Interviewer: The target is a type II toxin-antitoxin system RelE family toxin from Promicromonospora: MSKRYSIAYRSSALRDLDKLRKSDQRAADKVKAAIDKLADEPRPWGSTKLSGHSEYRIAVNDHRVIYEISDAEVTVTVVKIGNRRDVYRGW

The starting antibody Fv, with heavy (HC) and light (LC) chains each numbered sequentially, is: VH: QVQLVESGAEVKKPGSSVKVSCKASGGTFSKDHFSWVRQAPGRGLEWMGRFYPASGTANYAQNFPGRVTITADKSTSTVYMELRSLTSDDTAVYYCARNPQGSAADVWGQGTMVTVSS VL: AIRMTQSPSTLSASVGDRVTITCRASQTIDNGLAWYQQKPGKAPKLLIYDDDLLQSGVPSRFSGSGSGTEFTLTISSLQPDDFATYYCQQFGSENRATFGQGTRLEIK

The predicted pose of the binder on its target:
Amino acid sequence: MSKRYSIAYRSSALRDLDKLRKSDQRAADKVKAAIDKLADEPRPWGSTKLSGHSEYRIAVNDHRVIYEISDAEVTVTVVKIGNRRDVYRGW
Amino acid sequence: QVQLVESGAEVKKPGSSVKVSCKASGGTFSKDHFSWVRQAPGRGLEWMGRFYPASGTANYAQNFPGRVTITADKSTSTVYMELRSLTSDDTAVYYCARNPQGSAADVWGQGTMVTVSS
Amino acid sequence: AIRMTQSPSTLSASVGDRVTITCRASQTIDNGLAWYQQKPGKAPKLLIYDDDLLQSGVPSRFSGSGSGTEFTLTISSLQPDDFATYYCQQFGSENRATFGQGTRLEIK
Repeated sequence: MSKRYSIAYRSSALRDLDKLRKSDQRAADKVKAAIDKLADEPRPWGSTKLSGHSEYRIAVNDHRVIYEISDAEVTVTVVKIGNRRDVYRGW
Repeated sequence: QVQLVESGAEVKKPGSSVKVSCKASGGTFSKDHFSWVRQAPGRGLEWMGRFYPASGTANYAQNFPGRVTITADKSTSTVYMELRSLTSDDTAVYYCARNPQGSAADVWGQGTMVTVSS
Repeated sequence: AIRMTQSPSTLSASVGDRVTITCRASQTIDNGLAWYQQKPGKAPKLLIYDDDLLQSGVPSRFSGSGSGTEFTLTISSLQPDDFATYYCQQFGSENRATFGQGTRLEIK
């Protein structure tokens, strides 16, 4: 029996998504759709646990969505959205 | 600490089926995906399919139409691969592998030799 | 399905050499590319995931690069332990995966 996870966003991740919408709405729509699918399956094929970190990421073309999973709270929290070349800066 | 231990070697006749088991230990079975990969003698790696115990879903390579079934038993942390309608072209080492949370395979079983001979 | 083509198929090199192996995809790869090392009689060993991230415990002389349809594995200074066969793998397209045909790295 699969659980449906709640999707939450860090304030900075919401700003990341808004910036992407302004520059490339089609990419933003694809990113949003991929995030929404995490509610039904937080560990899809192709998702990656980042070695040395507690976070995960999914890939959507050249974009990465970094997120956390809390099975106890049944919640996925989106942490950061960015281009693959620079989303890991500051990590 | 994660280990995958496969069942023993098998000798099969053409037209029969084989079912290889892969017992996982030392990890989180329900949070990982599992793959089956085979390798004919002297040949490269061939991905056969994957299974995700948490959702019970599988996906298969297109070059095994209807011949492969991958299942699992959560209570024993065991993944199974059944290959039907065997021919001599199916002679290979069959590996199970763990894809941690959907990523690339970081742990592999020791391989199961399946020999199909007439 | 996405086809993965490695080049070269066989590569001869000496200890200390810098070696580059290329993997080309028939379509853009967006879920990441992995590289594996395999020695005779042994299961493959993961080296690189997500195009360029190093698996824990793998020496830093191994590095990955590339995006889209072209990817490379580089060994900056070959060691005796590095003579093996190398495979790239894409995964994620239609929830399926594909290996390249392999590159055999031999001692010159």

Designer: All structures and binding outcomes here are computational predictions, not experimental measurements.

Interviewer: Does predicted binding rise after LC D30T?

Designer: Yes, it rises, and this mutant becomes the reference. Either side chain at this CDR-L1 position rests against target N61, so that contact doesn't explain the gain. Elsewhere, LC Y49 reaches target L50, and HC S103 gains a hydrogen bond to target T48, though CDR-H3 loses backbone bonds to target G46 and S47.

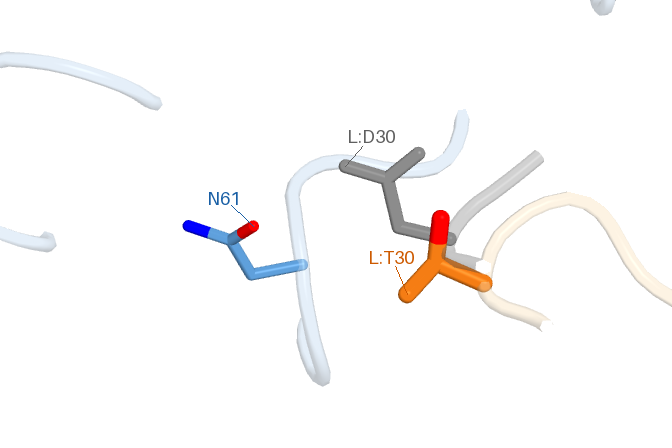
LC D30T beside target N61, with the old side chain gray, the new one orange and target residues blue. In every panel, a dashed line is a polar contact in that particular model; the discussion ignores those that don't recur across predictions.

Interviewer: Does HC Q101G undermine what the reference does well?

Designer: No, it builds on it, with a large predicted gain, and becomes the new reference. The CDR-H3 glutamine lay against target S47 and T48 and bonded to the K49 backbone. Glycine bonds to S47 through its own backbone, while HC G102 and S103 recover their backbone bonds to target G46 and S47. Removing the side chain probably lets the loops fit closely.

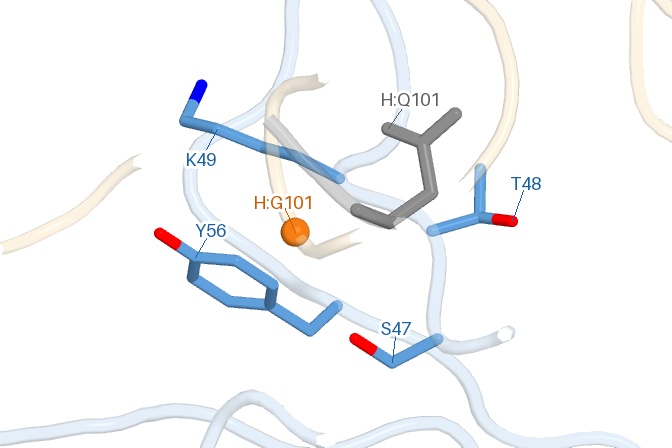
HC Q101G with target S47, T48, K49 and Y56.

Interviewer: With HC S55Y, would the binder hold on more firmly?

Designer: No, far less firmly in the prediction. This CDR-H2 serine only grazes target M1. Tyrosine leans on target S2 and E41 and hydrogen-bonds to E41 and the D40 backbone. Those added contacts don't account for the drop.

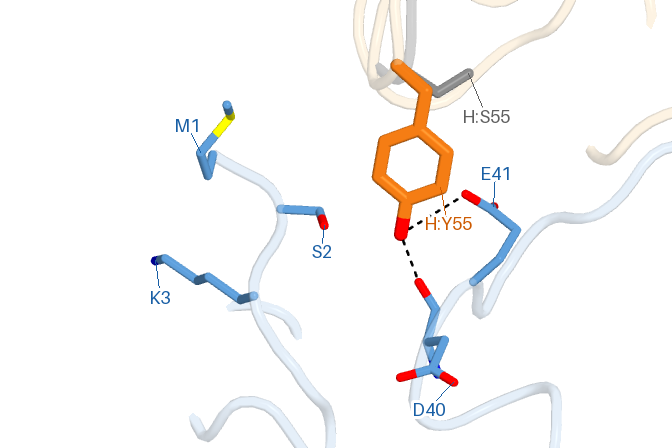
HC S55Y with target M1, S2, D40 and E41.

Interviewer: Does binding improve after HC S103T?

Designer: No, it is predicted to stay flat, so serine remains. Threonine keeps the packing on target G46, the backbone pairing with S47 and the hydrogen bond to T48. The side-chain bond to S47 goes, as does HC H33 and W47 packing on target W45, but the retained hydroxyl may be enough.

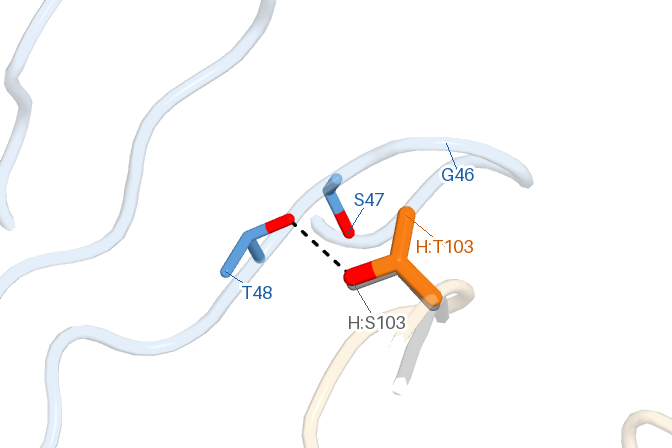
HC S103T with target G46, S47 and T48.

Interviewer: Does HC K31N weaken the reference?

Designer: No, it keeps pace computationally, without replacing it. The CDR-H1 lysine forms a salt bridge with target D71 but sits against the like-charged R43. Asparagine hydrogen-bonds to both, so losing the attraction and relieving the repulsion may cancel out.

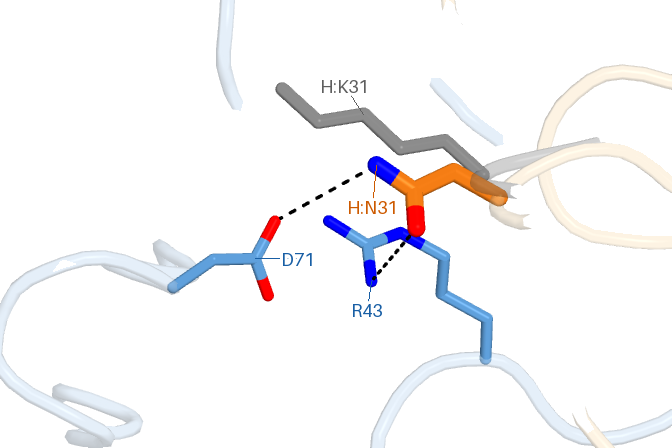
HC K31N with target R43 and D71.

Interviewer: Would HC Y52T give a firmer hold?

Designer: No, the modelled hold is weaker. This CDR-H2 tyrosine lies against target E41 and hydrogen-bonds to it. The shorter threonine makes no lasting contact, and CDR-H3 also loses interactions with target G46 and S47.

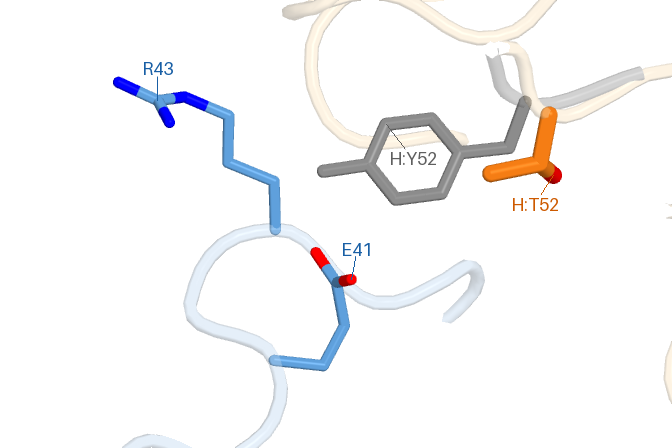
HC Y52T with target E41 and R43.

Interviewer: Does binding go up with HC G102R?

Designer: No, predicted binding falls sharply. The glycine pairs its backbone with those of target G46 and S47. Arginine probably finds no room in so close a fit, but the mutant's placement is too uncertain to describe its contacts.

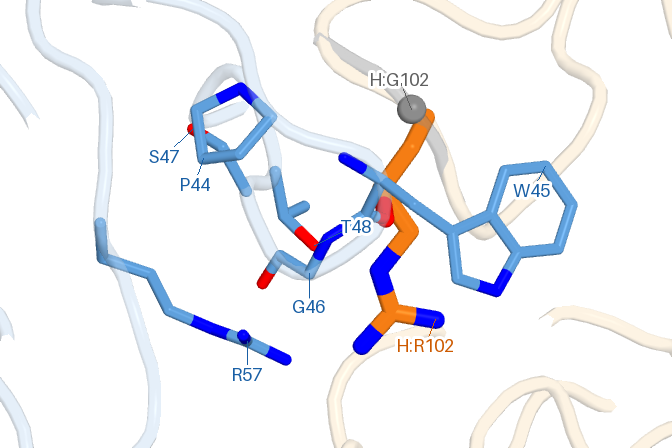
HC G102R with target W45, G46, S47 and T48.

Interviewer: Does LC Y49T undercut the reference?

Designer: Yes, badly, according to the prediction. This framework tyrosine covers target T48, L50 and S51 and bonds to the S51 backbone. Threonine merely brushes T48, and LC Q55 loses its bond to target S51. A small polar side chain seems a poor cover for this patch.

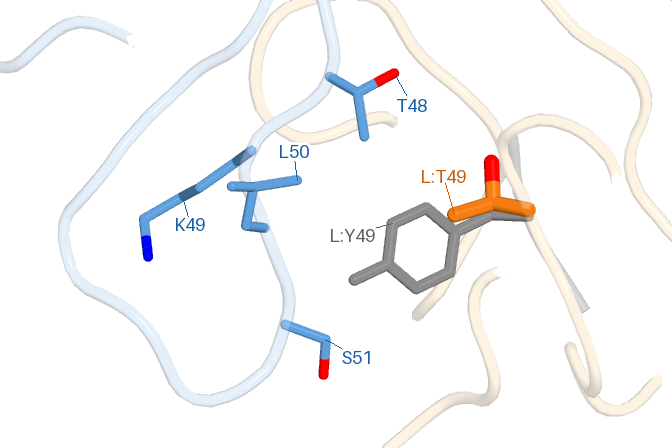
LC Y49T with target T48, L50 and S51.

Interviewer: Would the binder grip more tightly with HC S103A?

Designer: No, the computed grip is looser. Alanine preserves the packing on target G46 and the backbone pairing with S47, but cannot make serine's side-chain bonds to S47 and T48. Since threonine is tolerated, the hydroxyl's bond to T48 looks useful.

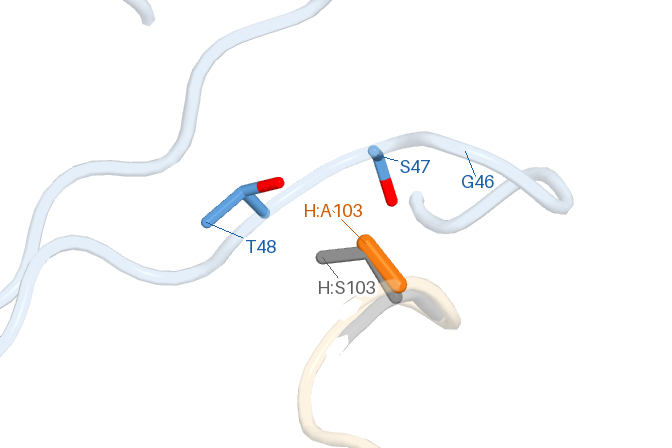
HC S103A with target G46, S47 and T48.

Interviewer: Does binding rise after LC Y49I?

Designer: No, it stays level in the prediction, and tyrosine is kept. Like threonine, isoleucine only skims target T48, giving up L50 and S51 along with the LC Q55 bond. The contacts therefore don't explain why it fares so much better than threonine. Its greater hydrophobicity might.

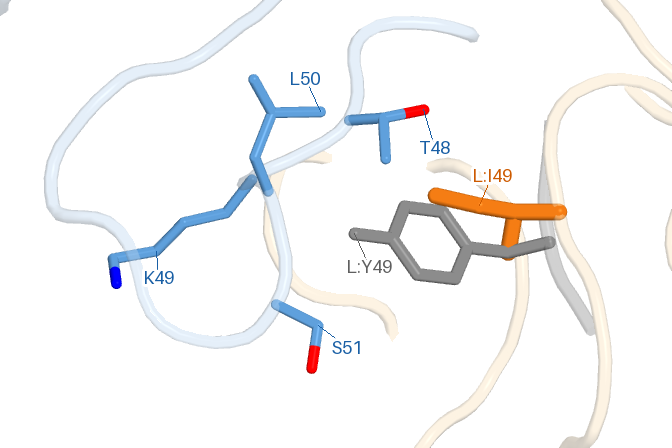
LC Y49I with target T48, L50 and S51.

Interviewer: Does HC Y52F undermine the reference?

Designer: Yes, predicted binding drops. The ring still rests on target E41 and now also on R43, but the hydrogen bond to E41 is gone. Together with the threonine result, this suggests the site needs a hydroxyl held far enough out to reach the carboxylate.

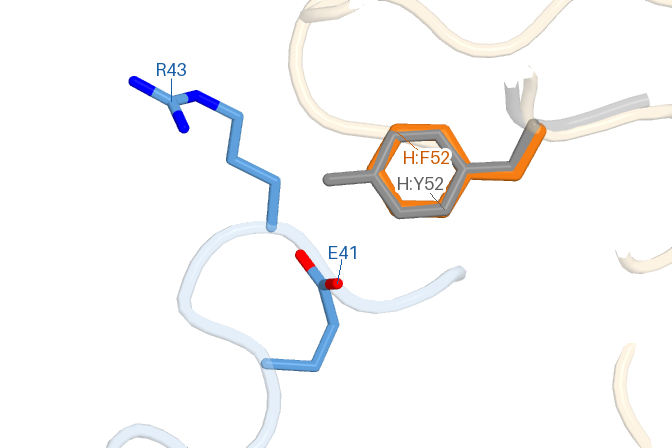
HC Y52F with target E41 and R43.

Interviewer: Would HC G101R hold the target more firmly?

Designer: No, it is expected to hold far less firmly. Arginine lies against target T48 but loses glycine's backbone bond to S47. HC P100 also stops packing on target K49, and HC W47 on target W45. The long side chain likely disturbs how the loop sits.

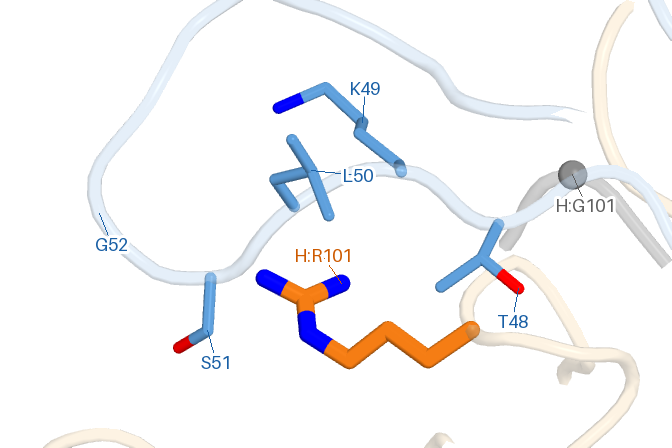
HC G101R with target T48, K49, L50 and S51, the old binder laid onto the new pose.

Interviewer: Does binding increase with HC S103R?

Designer: No, it falls steeply in the model. Arginine keeps the backbone pairing with target S47, packs along T48 and K49, and bonds to the K49 backbone. However, serine's hydroxyl bonds disappear, and HC G102 loses its bond to target G46. Bulk and positive charge beside a lysine may add to the cost.

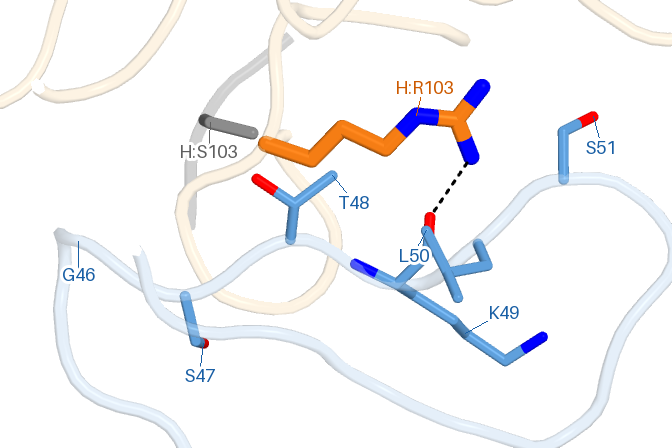
HC S103R with target G46, S47, T48 and K49.

Interviewer: Does LC G32T set the reference back?

Designer: Yes, its predicted binding is weaker. This CDR-L1 glycine hardly meets target R57, whereas threonine hydrogen-bonds to it. But LC N31 loses its backbone bond to that same arginine, and HC P100 loses its packing on target K49. The new bond seems to displace existing interactions.

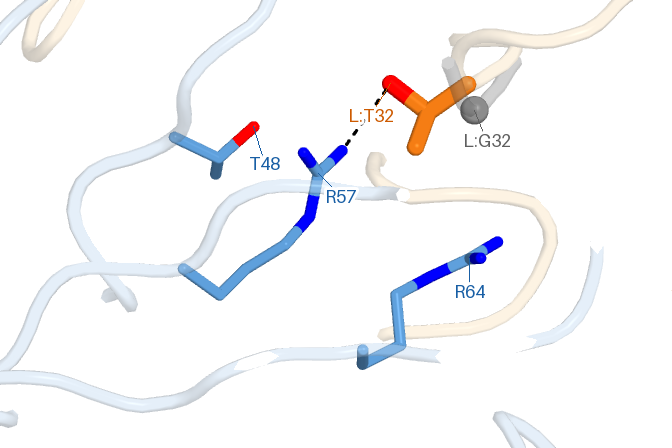
LC G32T with target T48, R57 and R64.

Interviewer: Would the hold be firmer with LC T30S?

Designer: No, it is modelled as about as firm as before, so threonine stays. In the current reference, threonine only skirts target A59, N61 and R64, and serine similarly skirts A59 and N61. The methyl group appears to matter little, so the earlier gain may reflect removing aspartate.

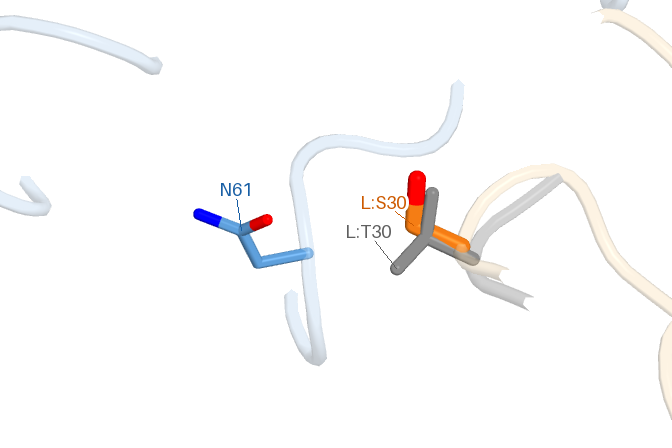
LC T30S beside target N61.

Interviewer: Does binding rise after HC G101N?

Designer: No, the predicted fall is large. Asparagine hydrogen-bonds to target R43 and S47 and sits against R43 and Y56. Yet HC G102 loses its backbone bond to target S47, and HC S103 its packing on target G46. Glutamine, arginine and asparagine all trail glycine, which suggests the close backbone fit matters more than side-chain contacts.

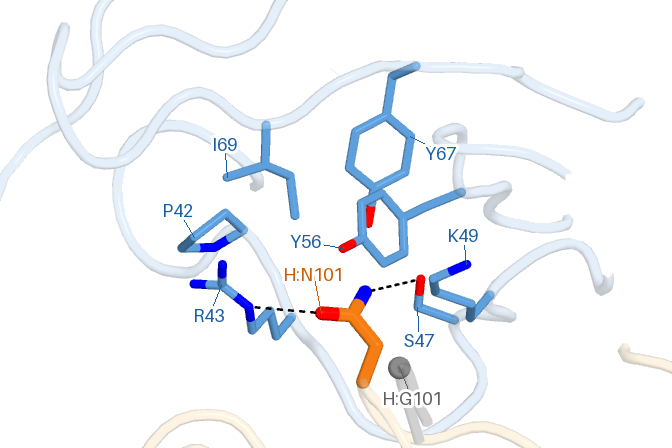
HC G101N with target R43, S47 and Y56.

Interviewer: Does LC D50M undermine what the reference does well?

Designer: Yes, severely, in the prediction. This CDR-L2 aspartate forms salt bridges with target R57 and R64 and a hydrogen bond with Y88. Methionine just rests against T48 and R57, probably leaving the arginines short of a countercharge.

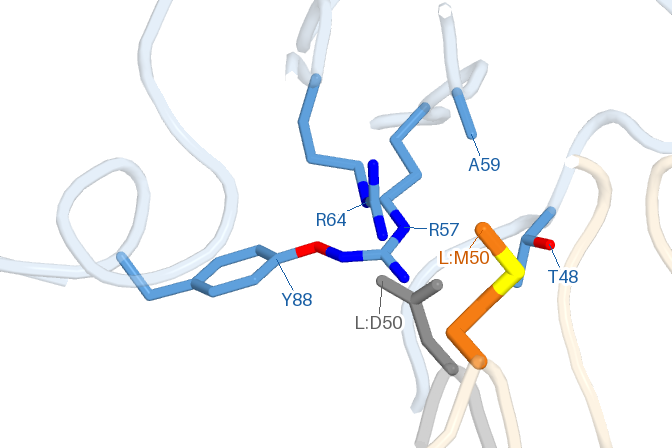
LC D50M with target T48, R57, R64 and Y88.

Interviewer: Which design comes out best overall?

Designer: The one carrying LC D30T and HC Q101G. Its predicted binding is far better than the starting design's, and the modelled interface is moderately confident.

Its sequence is: VH: QVQLVESGAEVKKPGSSVKVSCKASGGTFSKDHFSWVRQAPGRGLEWMGRFYPASGTANYAQNFPGRVTITADKSTSTVYMELRSLTSDDTAVYYCARNPGGSAADVWGQGTMVTVSS VL: AIRMTQSPSTLSASVGDRVTITCRASQTITNGLAWYQQKPGKAPKLLIYDDDLLQSGVPSRFSGSGSGTEFTLTISSLQPDDFATYYCQQFGSENRATFGQGTRLEIK

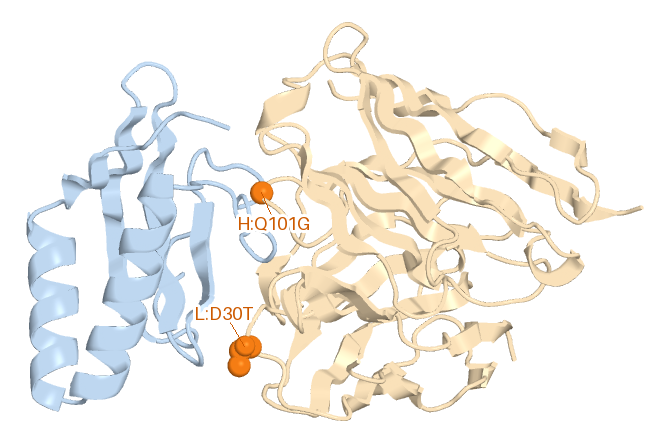
The final complex, with the target pale blue, the binder pale orange and side chains that differ from the start as orange spheres.

Interviewer: What does this target want from a binder?

Designer: The predictions favor a compact CDR-H3 that lays its backbone along the target loop from G46 to K49. That means glycine at HC 101 and 102, and a small hydroxyl side chain at HC 103 for target T48. They also favor tyrosine at HC 52 for target E41, aspartate at LC 50 for target R57 and R64, and tyrosine or isoleucine at LC 49.

Target W45 is surrounded by HC H33, W47 and R50 and LC F91 and N95, while LC D51 pairs with target R64 and R84, though none of those binder positions is varied here. LC 30 does well with threonine or serine, and HC 31 accepts lysine or asparagine.

The predictions argue against bulk at HC 101 to 103, threonine at LC 49, and losing the hydroxyl at HC 52 or the charge at LC 50. They also discourage enlarging HC S55 or LC G32, where new hydrogen bonds come with weaker computed binding.